Engineer: The target is the tRNA uridine 5-carboxymethylaminomethyl modification enzyme GidA from Alistipes sp., possibly just one domain: MQKKSLVESLVAFARDLSVKAAEINDYLKTIGSDPLTQGRKLHDILMRNNTSFETLQEVLPKLKKFIEKNGMNEEVIEEAEIQIKYKGYIEREKFIAEKLHRLENISIPDNFDYFSMNALTIEARQKLDRIRPTTIGQASRIPGVSPADVNVLLVKFGR

The starting design is an 89-residue minibinder: MSESEEEERKEMLRRYIRWLIKVLRQEVLVLLKNANEEQKRELNEIREELDRFEELVENADLKELKAIFRELKAIFEELNKIKFEIEAQ

Predicted structure:
């Protein structure tokens, strides 16, 4: 069995293993991570940056037995961990990108009275009134409209 | 593994490591707010390590990137230890 095959089997095992909150919440507490409120797949737990196969073996006997039964060395374990963590990073980046895209698409009524919004700075009110952006994303790109002003607009229009 | 696959994996790990360094820097900043003088020295040493890794990561090969990844895991453990010490004081 080649290292690539063993790596794939460990990643698949992590996808298939269900972990109960009671099995892992003490571990999560010791590493400063939020507790589970319901069962999760091991793969999802490993996406958290401060988790590892090395430390999780100490609290998940099925994981320890699987690694030992298959004779998985540190290189296989490390490679599987990197693949899972990288996927977690990509999913976070995708979520952030989708969130930013939704901000871009939130509409501002073309007849809105910006001078009625006392929470906006005077500079922001003047520029928003003059430019009349159609979305909050457009508004956020106006020089003189601060992140604080964008948040005020999000509260008003973001629903 | 082909050279194309190794290059792709190298760039994937490099991007992940850059992000991880940013996460660790942010955690250092959070911990500094309530750290005592000894803890501040420890946190500043970690910050210097992160600066060195940030320089190294840009030209690292795959083996070097994996070594940096291992060192960053050790830094996570150090920061968690310091965090519990701060919370206990």
């Amino acid at each position: 069995m080649q290292k690539k095959s063993l790596v794939e089997s460990l990643v698949a095992f992590a996808r298939d293993l269900s972990v109960k909150a009671a099995e892992i919440n003490d571990y999560l507490k010791t590493i400063g991570s939020d507790p589970l409120t319901q069962g999760r797949k091991l793969h999802d737990i490993l996406m958290r940056n401060n988790t590892s196969f090395e430390t999780l073996q100490e609290v998940l006997p099925k994981l320890k037995k699987f690694i030992e039964k298959n004779g998985m060395n540190e290189e296989v374990i490390e490679e599987a961990e990197i693949q899972i963590k990288y996927k977690g990073y990509i999913e976070r980046e995708k979520f952030i990108a989708e969130k930013l895209h939704r901000l871009e698409n939130i509409s501002i009524p073309d007849n809105f009275d910006y001078f009625s919004m006392n929470a906006l700075t005077i500079e922001a009110r003047q520029k928003l009134d003059r430019i009349r952006p159609t979305t909050i994303g457009q508004a956020s790109r106006i020089p003189g409209v601060s992140p604080a002003d964008v948040n005020v607009l999000l509260v008003k229009f973001g629903r | 593994m082909s050279e194309s696959e190794e290059e792709e994996r190298k760039e994937m790990l490099r991007r992940y490591i850059r992000w991880l360094i940013k996460v660790l820097r942010q955690e250092v900043l959070v911990l500094l707010k309530n750290a005592n003088e000894e803890q501040k020295r420890e946190l500043n040493e970690i910050r210097e390590e992160l600066d060195r890794f940030e320089e190294l990561v840009e030209n690292a090969d795959l083996k070097e990137l994996k070594a940096i990844f291992r060192e960053l895991k050790a830094i996570f453990e150090e920061l968690n230890k310091i965090k519990f010490e701060i919370e206990a004081q």

How does it sit?

Analyst: Its first helix lies against target N49, I82, K85, Y86, Y89 and R92. Its third helix forms salt bridges with target E78, E79 and E81, then runs past N50 to T30 and I31. All structures and binding changes here are computed, not measured.

Engineer: Binder L20 rests against target N49. We are deciding what to keep, so should L20->F bind worse than the starting design?

Analyst: Yes, it is predicted to be far worse, with no reliable bound arrangement. The ring may be too bulky for that space.

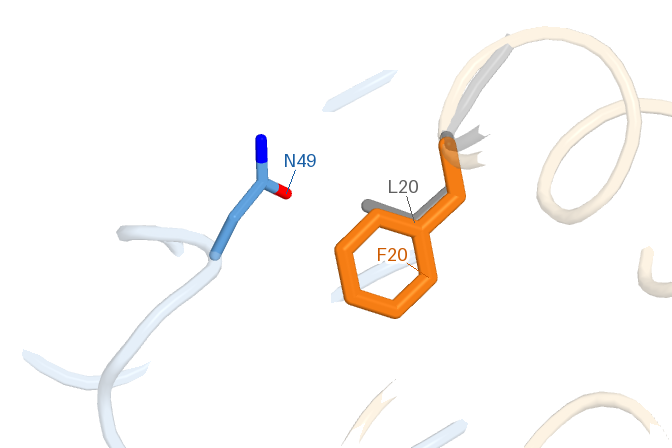
L20->F near target N49, with the old side chain gray, the new one orange and target residues blue. In every panel, a dashed line is a polar contact in that particular model; the description keeps to bonds found in a majority of the models.

Engineer: Binder F69 packs against target I82. Is F69->Y beneficial, detrimental or neutral?

Analyst: Beneficial, in the prediction. The ring stays on I82 while its hydroxyl hydrogen-bonds to target E81, probably adding a polar partner at no cost in packing. Binder N80 also gains a bond to the target's G32 backbone. This becomes the parent sequence.

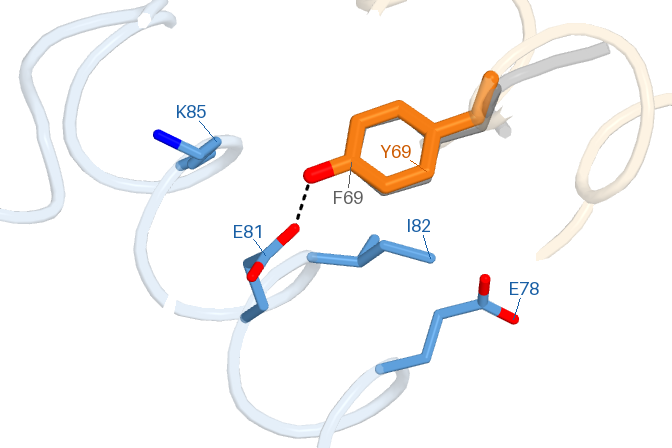
F69->Y among target E78, E81, I82 and K85.

Engineer: Binder Y16 contacts target K85, Y86 and Y89; binder K66 pairs with target E79, near the like-charged K3; and binder F76 covers target N49 and N50. If I introduce Y16->A, K66->R and F76->P, does binding go down?

Analyst: Yes, predicted binding drops sharply. Alanine loses K85, arginine switches to target E75, and proline keeps only N50. Lost rings and a proline within a helix are both plausible causes, but this mutant cannot separate them.

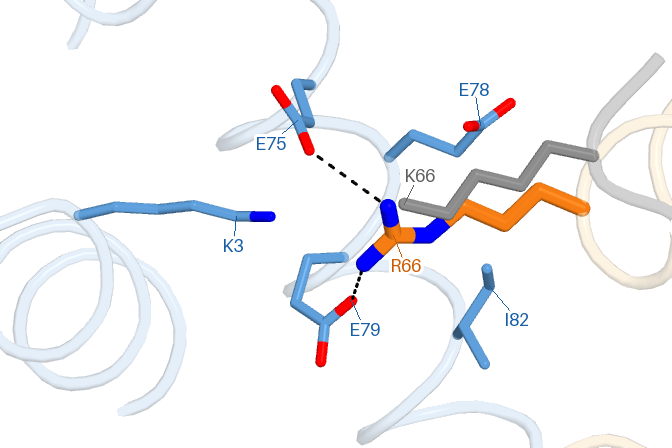
K66->R with target K3, E75, E78 and E79.

Engineer: Should Y16->Q alone, replacing the ring against target K85, Y86 and Y89, bind worse than the parent sequence?

Analyst: Yes, far worse by prediction, and no dependable pose emerges. Glutamine can hydrogen-bond, but presumably cannot replace that broad, flat surface.

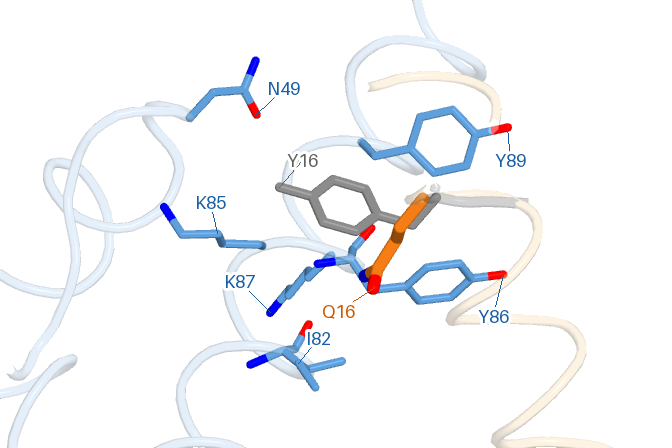
Y16->Q beside target N49, K85, Y86 and Y89.

Engineer: Binder R15 grazes target Y86 and Y89, binder K66 bridges to target E79, and binder F84 lies on target T30. How would you label R15->I, K66->N and F84->Y together?

Analyst: Strongly detrimental, as modelled. Isoleucine packs against both tyrosines and the new tyrosine bonds to the target's K29 backbone, but asparagine only brushes target I82. The lost salt bridge may outweigh those gains, though no change is isolated.

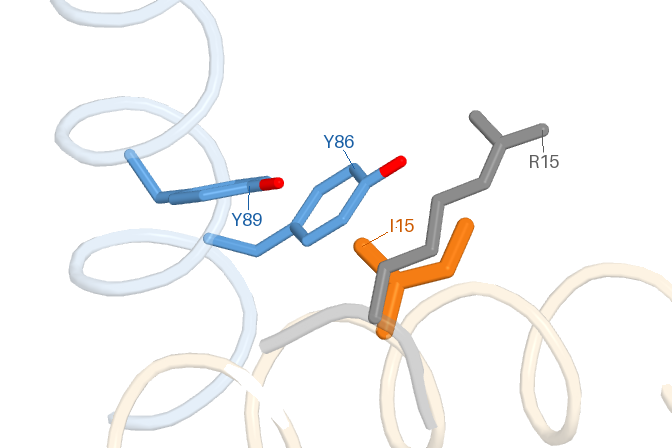
R15->I beside target Y86 and Y89.

Engineer: Binder V23 hardly reaches target N49. Does V23->I lower binding?

Analyst: No, it is expected to hold steady. Isoleucine is just as marginal there, which probably explains it. Binder K22 picks up target A148 and D149 without evident benefit, so the parent sequence stays.

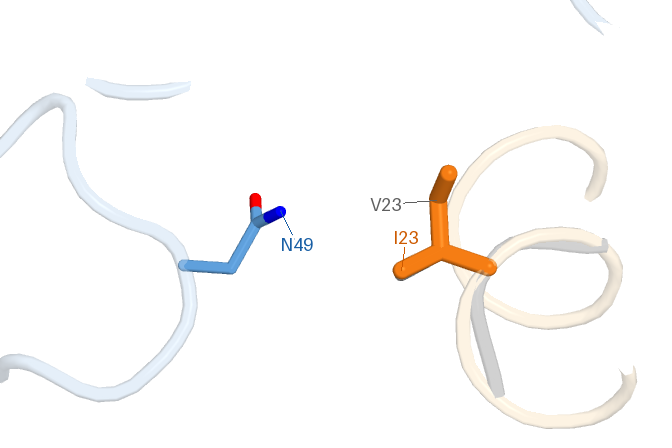
V23->I near target N49.

Engineer: Binder L20 now only skims target N49, binder R70 pairs with target E78, and binder F84 covers target T30. Should a mutant with L20->Q, R70->H and F84->E bind worse?

Analyst: Yes, the prediction is worse. Glutamine hydrogen-bonds to N49 and histidine to E78, while glutamate nearly loses T30. Binder K66 gains a salt bridge to E78, but binder W19 leaves N49. The new polar contacts apparently fail to repay the lost packing, with the blame unresolved.

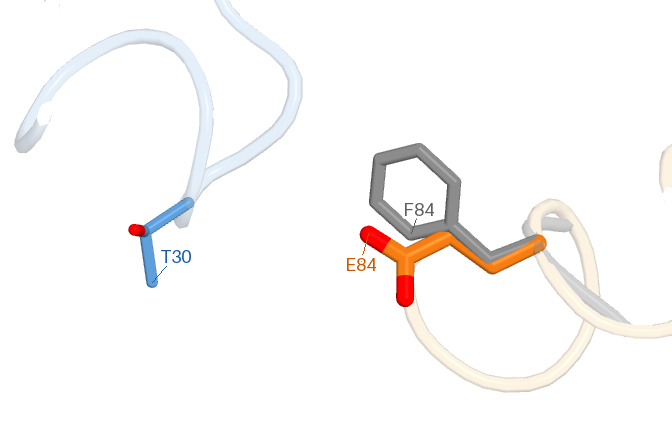
F84->E next to target T30.

Engineer: Binder F76 sits on target N49 and N50. Which label fits F76->D?

Analyst: Detrimental, by prediction. Aspartate touches N50 and bonds to its backbone, but abandons N49. Binder W19 also loses N49, and binder N80 loses target G32. A short, charged group seems a poor cover for this patch, polar though the patch is.

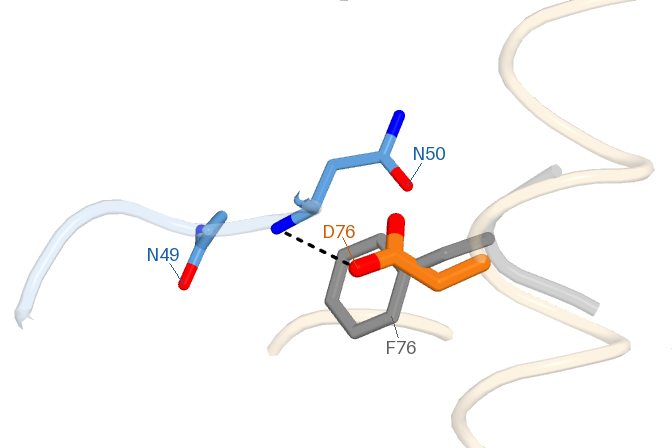
F76->D with target N49 and N50.

Engineer: Binder W19 spans target N49, Y89 and R92. With W19->S, does binding fall?

Analyst: Yes, computed binding falls steeply, and the binder has no convincing placement. Serine is probably much too small to span those residues.

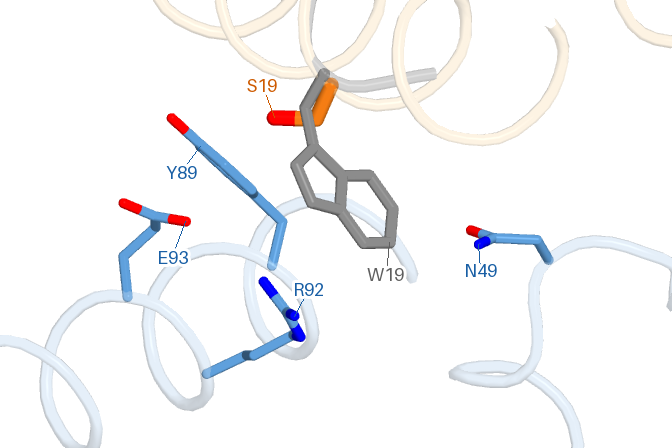
W19->S facing target N49, Y89 and R92.

Engineer: Back at binder F76, over target N49 and N50, should F76->M bind worse than the parent sequence?

Analyst: No, it should bind better, according to the prediction. Methionine touches the same two residues, so the contacts alone don't explain the gain. A flexible nonpolar chain may fit more comfortably than a ring while keeping the coverage aspartate loses. The parent sequence now carries F69->Y and F76->M.

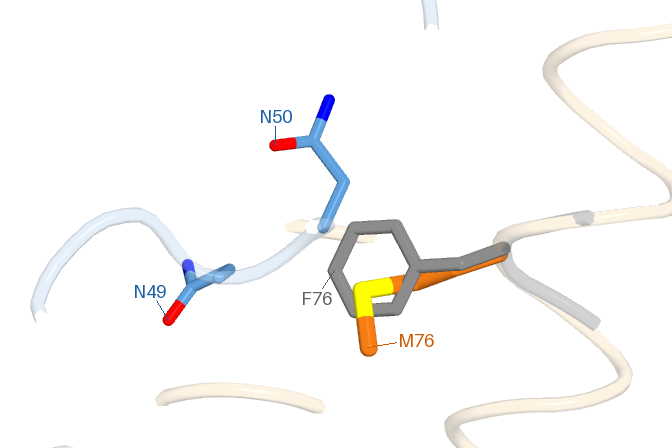
F76->M with target N49 and N50.

Engineer: Binder L13 nestles against target I82. What is your label for L13->S?

Analyst: Severely detrimental in the model, which finds no trustworthy pose. Leucine against isoleucine is a classic hydrophobic contact, and a small polar serine likely leaves a gap.

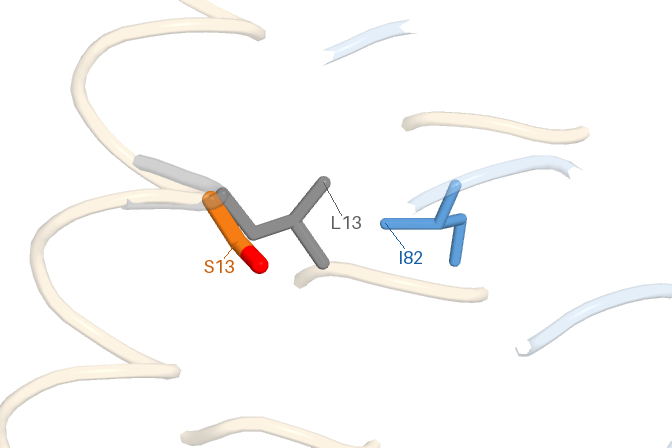
L13->S beside target I82.

Engineer: Binder L13 meets target I82, and binder F84 meets target T30. Binder Y16 now hydrogen-bonds to target N49 and leans on K85 and Y89. If I combine L13->S, Y16->F and F84->Y, does binding go down?

Analyst: Yes, a large drop is predicted, again without a settled pose. L13->S does that by itself, so we learn little about the two aromatic changes.

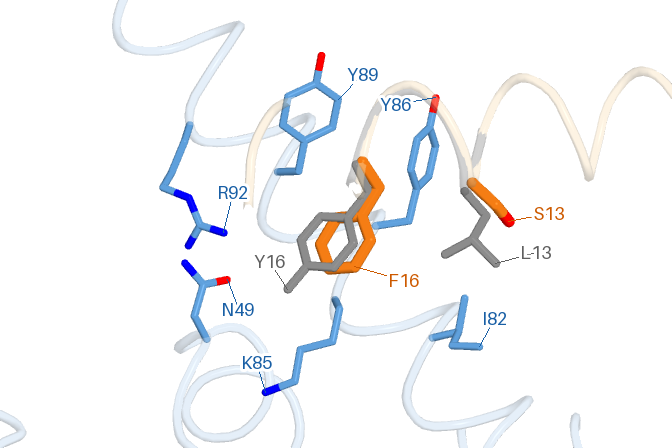
Y16->F and L13->S with target N49, I82, K85 and Y89.

Engineer: Binder K83 lightly touches target G32. Should K83->R bind worse?

Analyst: No, it is expected to match the parent sequence. Arginine bonds to the target's I31 backbone, but such a bond at the rim may be worth little in competition with water. It is not carried forward.

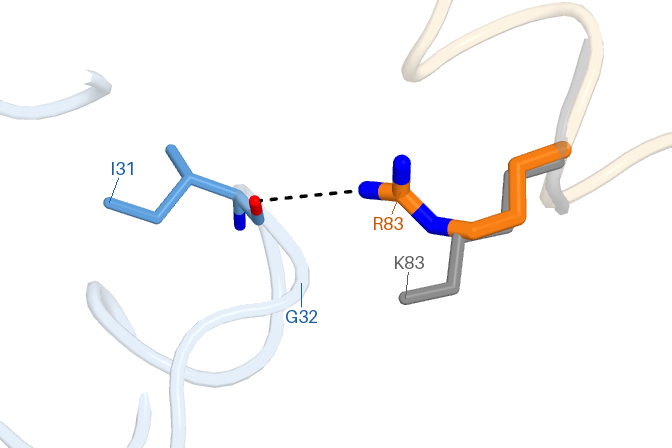
K83->R near target I31 and G32.

Engineer: Take binder Y16, with its bond to target N49 and packing against K85 and Y89. Is Y16->R beneficial, detrimental or neutral?

Analyst: Heavily detrimental, as computed, with no credible bound pose. As with glutamine, losing the ring is the likely problem, and a positive charge near target K85 may add to it.

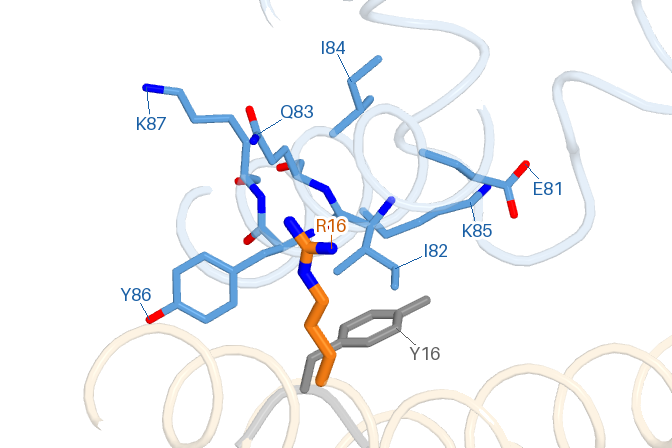
Y16->R near target I82, K85 and Y86.

Engineer: Binder R9 packs and pairs with target E79, binder W19 covers target N49, Y89 and R92, and binder D61 is in a loop with no lasting target contact. Do R9->L, W19->Y and D61->N together reduce binding?

Analyst: No, predicted binding goes up. Leucine gives up the salt bridge but packs against both E79 and target I82. Tyrosine keeps tryptophan's three partners and hydrogen-bonds to N49 and R92, while asparagine remains out of contact. Binder E5 also pairs with target K4, and binder R15 settles against target Y86. Extra nonpolar packing and a hydrogen-bonding ring could both help, but no single change can be credited. All three join the parent sequence.

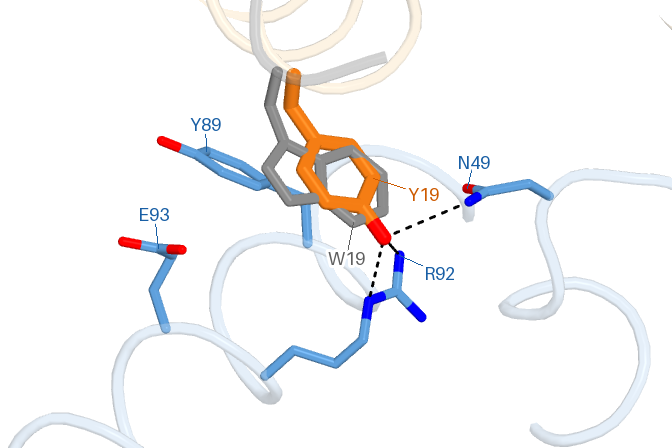
W19->Y with target N49, Y89 and R92.

Engineer: Binder L29 and E77 have no consistent target partners, and binder K83 grazes target G32. Should L29->A, E77->K and K83->R bind worse than the parent sequence?

Analyst: No, about the same is predicted. Alanine makes no regular contact, lysine just reaches target E54, and arginine brushes target I31 and G32. These positions seem too peripheral to matter much, and the changes are left out.

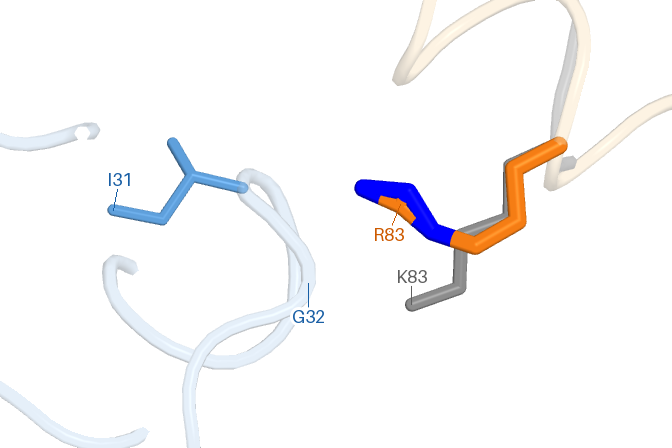
K83->R beside target I31 and G32.

Engineer: Binder E6 has no persistent contact with the target. Which label does E6->I get?

Analyst: Detrimental by a wide predicted margin, with no reliable pose. The contacts offer no explanation. Replacing a charged, helix-friendly residue with a beta-branched hydrophobic one might disturb the binder itself, but that is speculation.

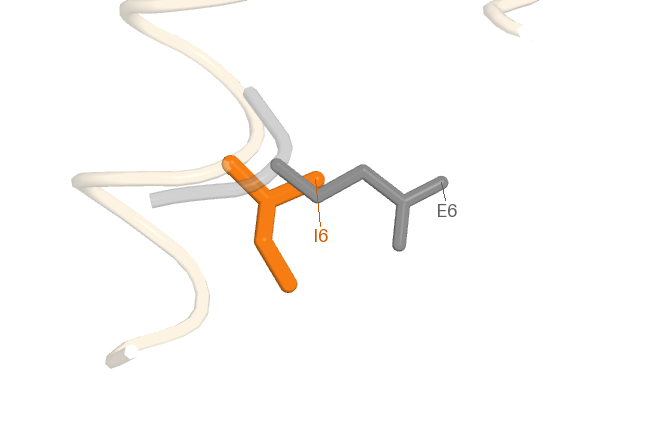
Close-up of E6->I, with no target residue near enough to be drawn.

Engineer: Which design comes out best overall?

Analyst: The one carrying R9->L, W19->Y, D61->N, F69->Y and F76->M. It is predicted to bind far better than the start, with a confidently modelled interface: MSESEEEELKEMLRRYIRYLIKVLRQEVLVLLKNANEEQKRELNEIREELDRFEELVENANLKELKAIYRELKAIMEELNKIKFEIEAQ

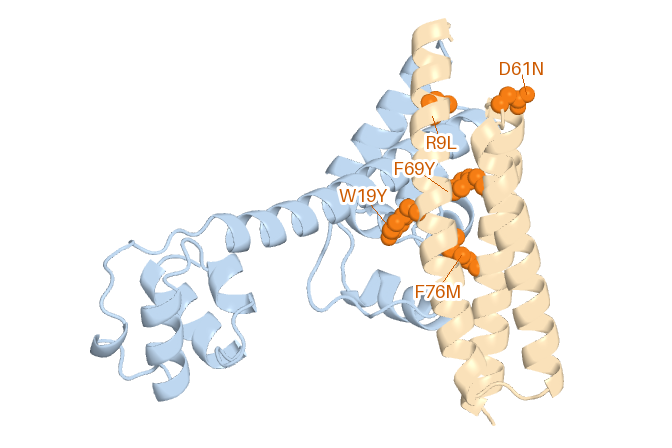
The final complex, with the target pale blue, the binder pale orange and the changed side chains as orange spheres.

Engineer: What does this target want from a binder?

Analyst: The predictions favor nonpolar packing around target I82, from binder L13 and Y69, with L9 joining them as part of a combined change. They favor aromatic rings at binder positions 16 and 19, against target N49, K85, Y89 and R92. The best design has tyrosine at 16, 19 and 69, each both packing and hydrogen-bonding. Over target N49 and N50, binder position 76 does best with methionine, and the neighboring L20 is worth keeping.

Binder K66, R70 and K73 complement the target's acidic E75, E78, E79 and E81, while binder N80 and F84 hold the end near target T30. None of those five is changed alone, so their individual importance is less certain.

The predictions discourage small or polar nonaromatic replacements at binder positions 13, 16, 19 and 76, phenylalanine at 20, and isoleucine at 6, even though that position lies off the contact surface. Changes at rim positions 23 and 83 bring no evident gain, and new hydrogen bonds look most useful when the existing packing survives.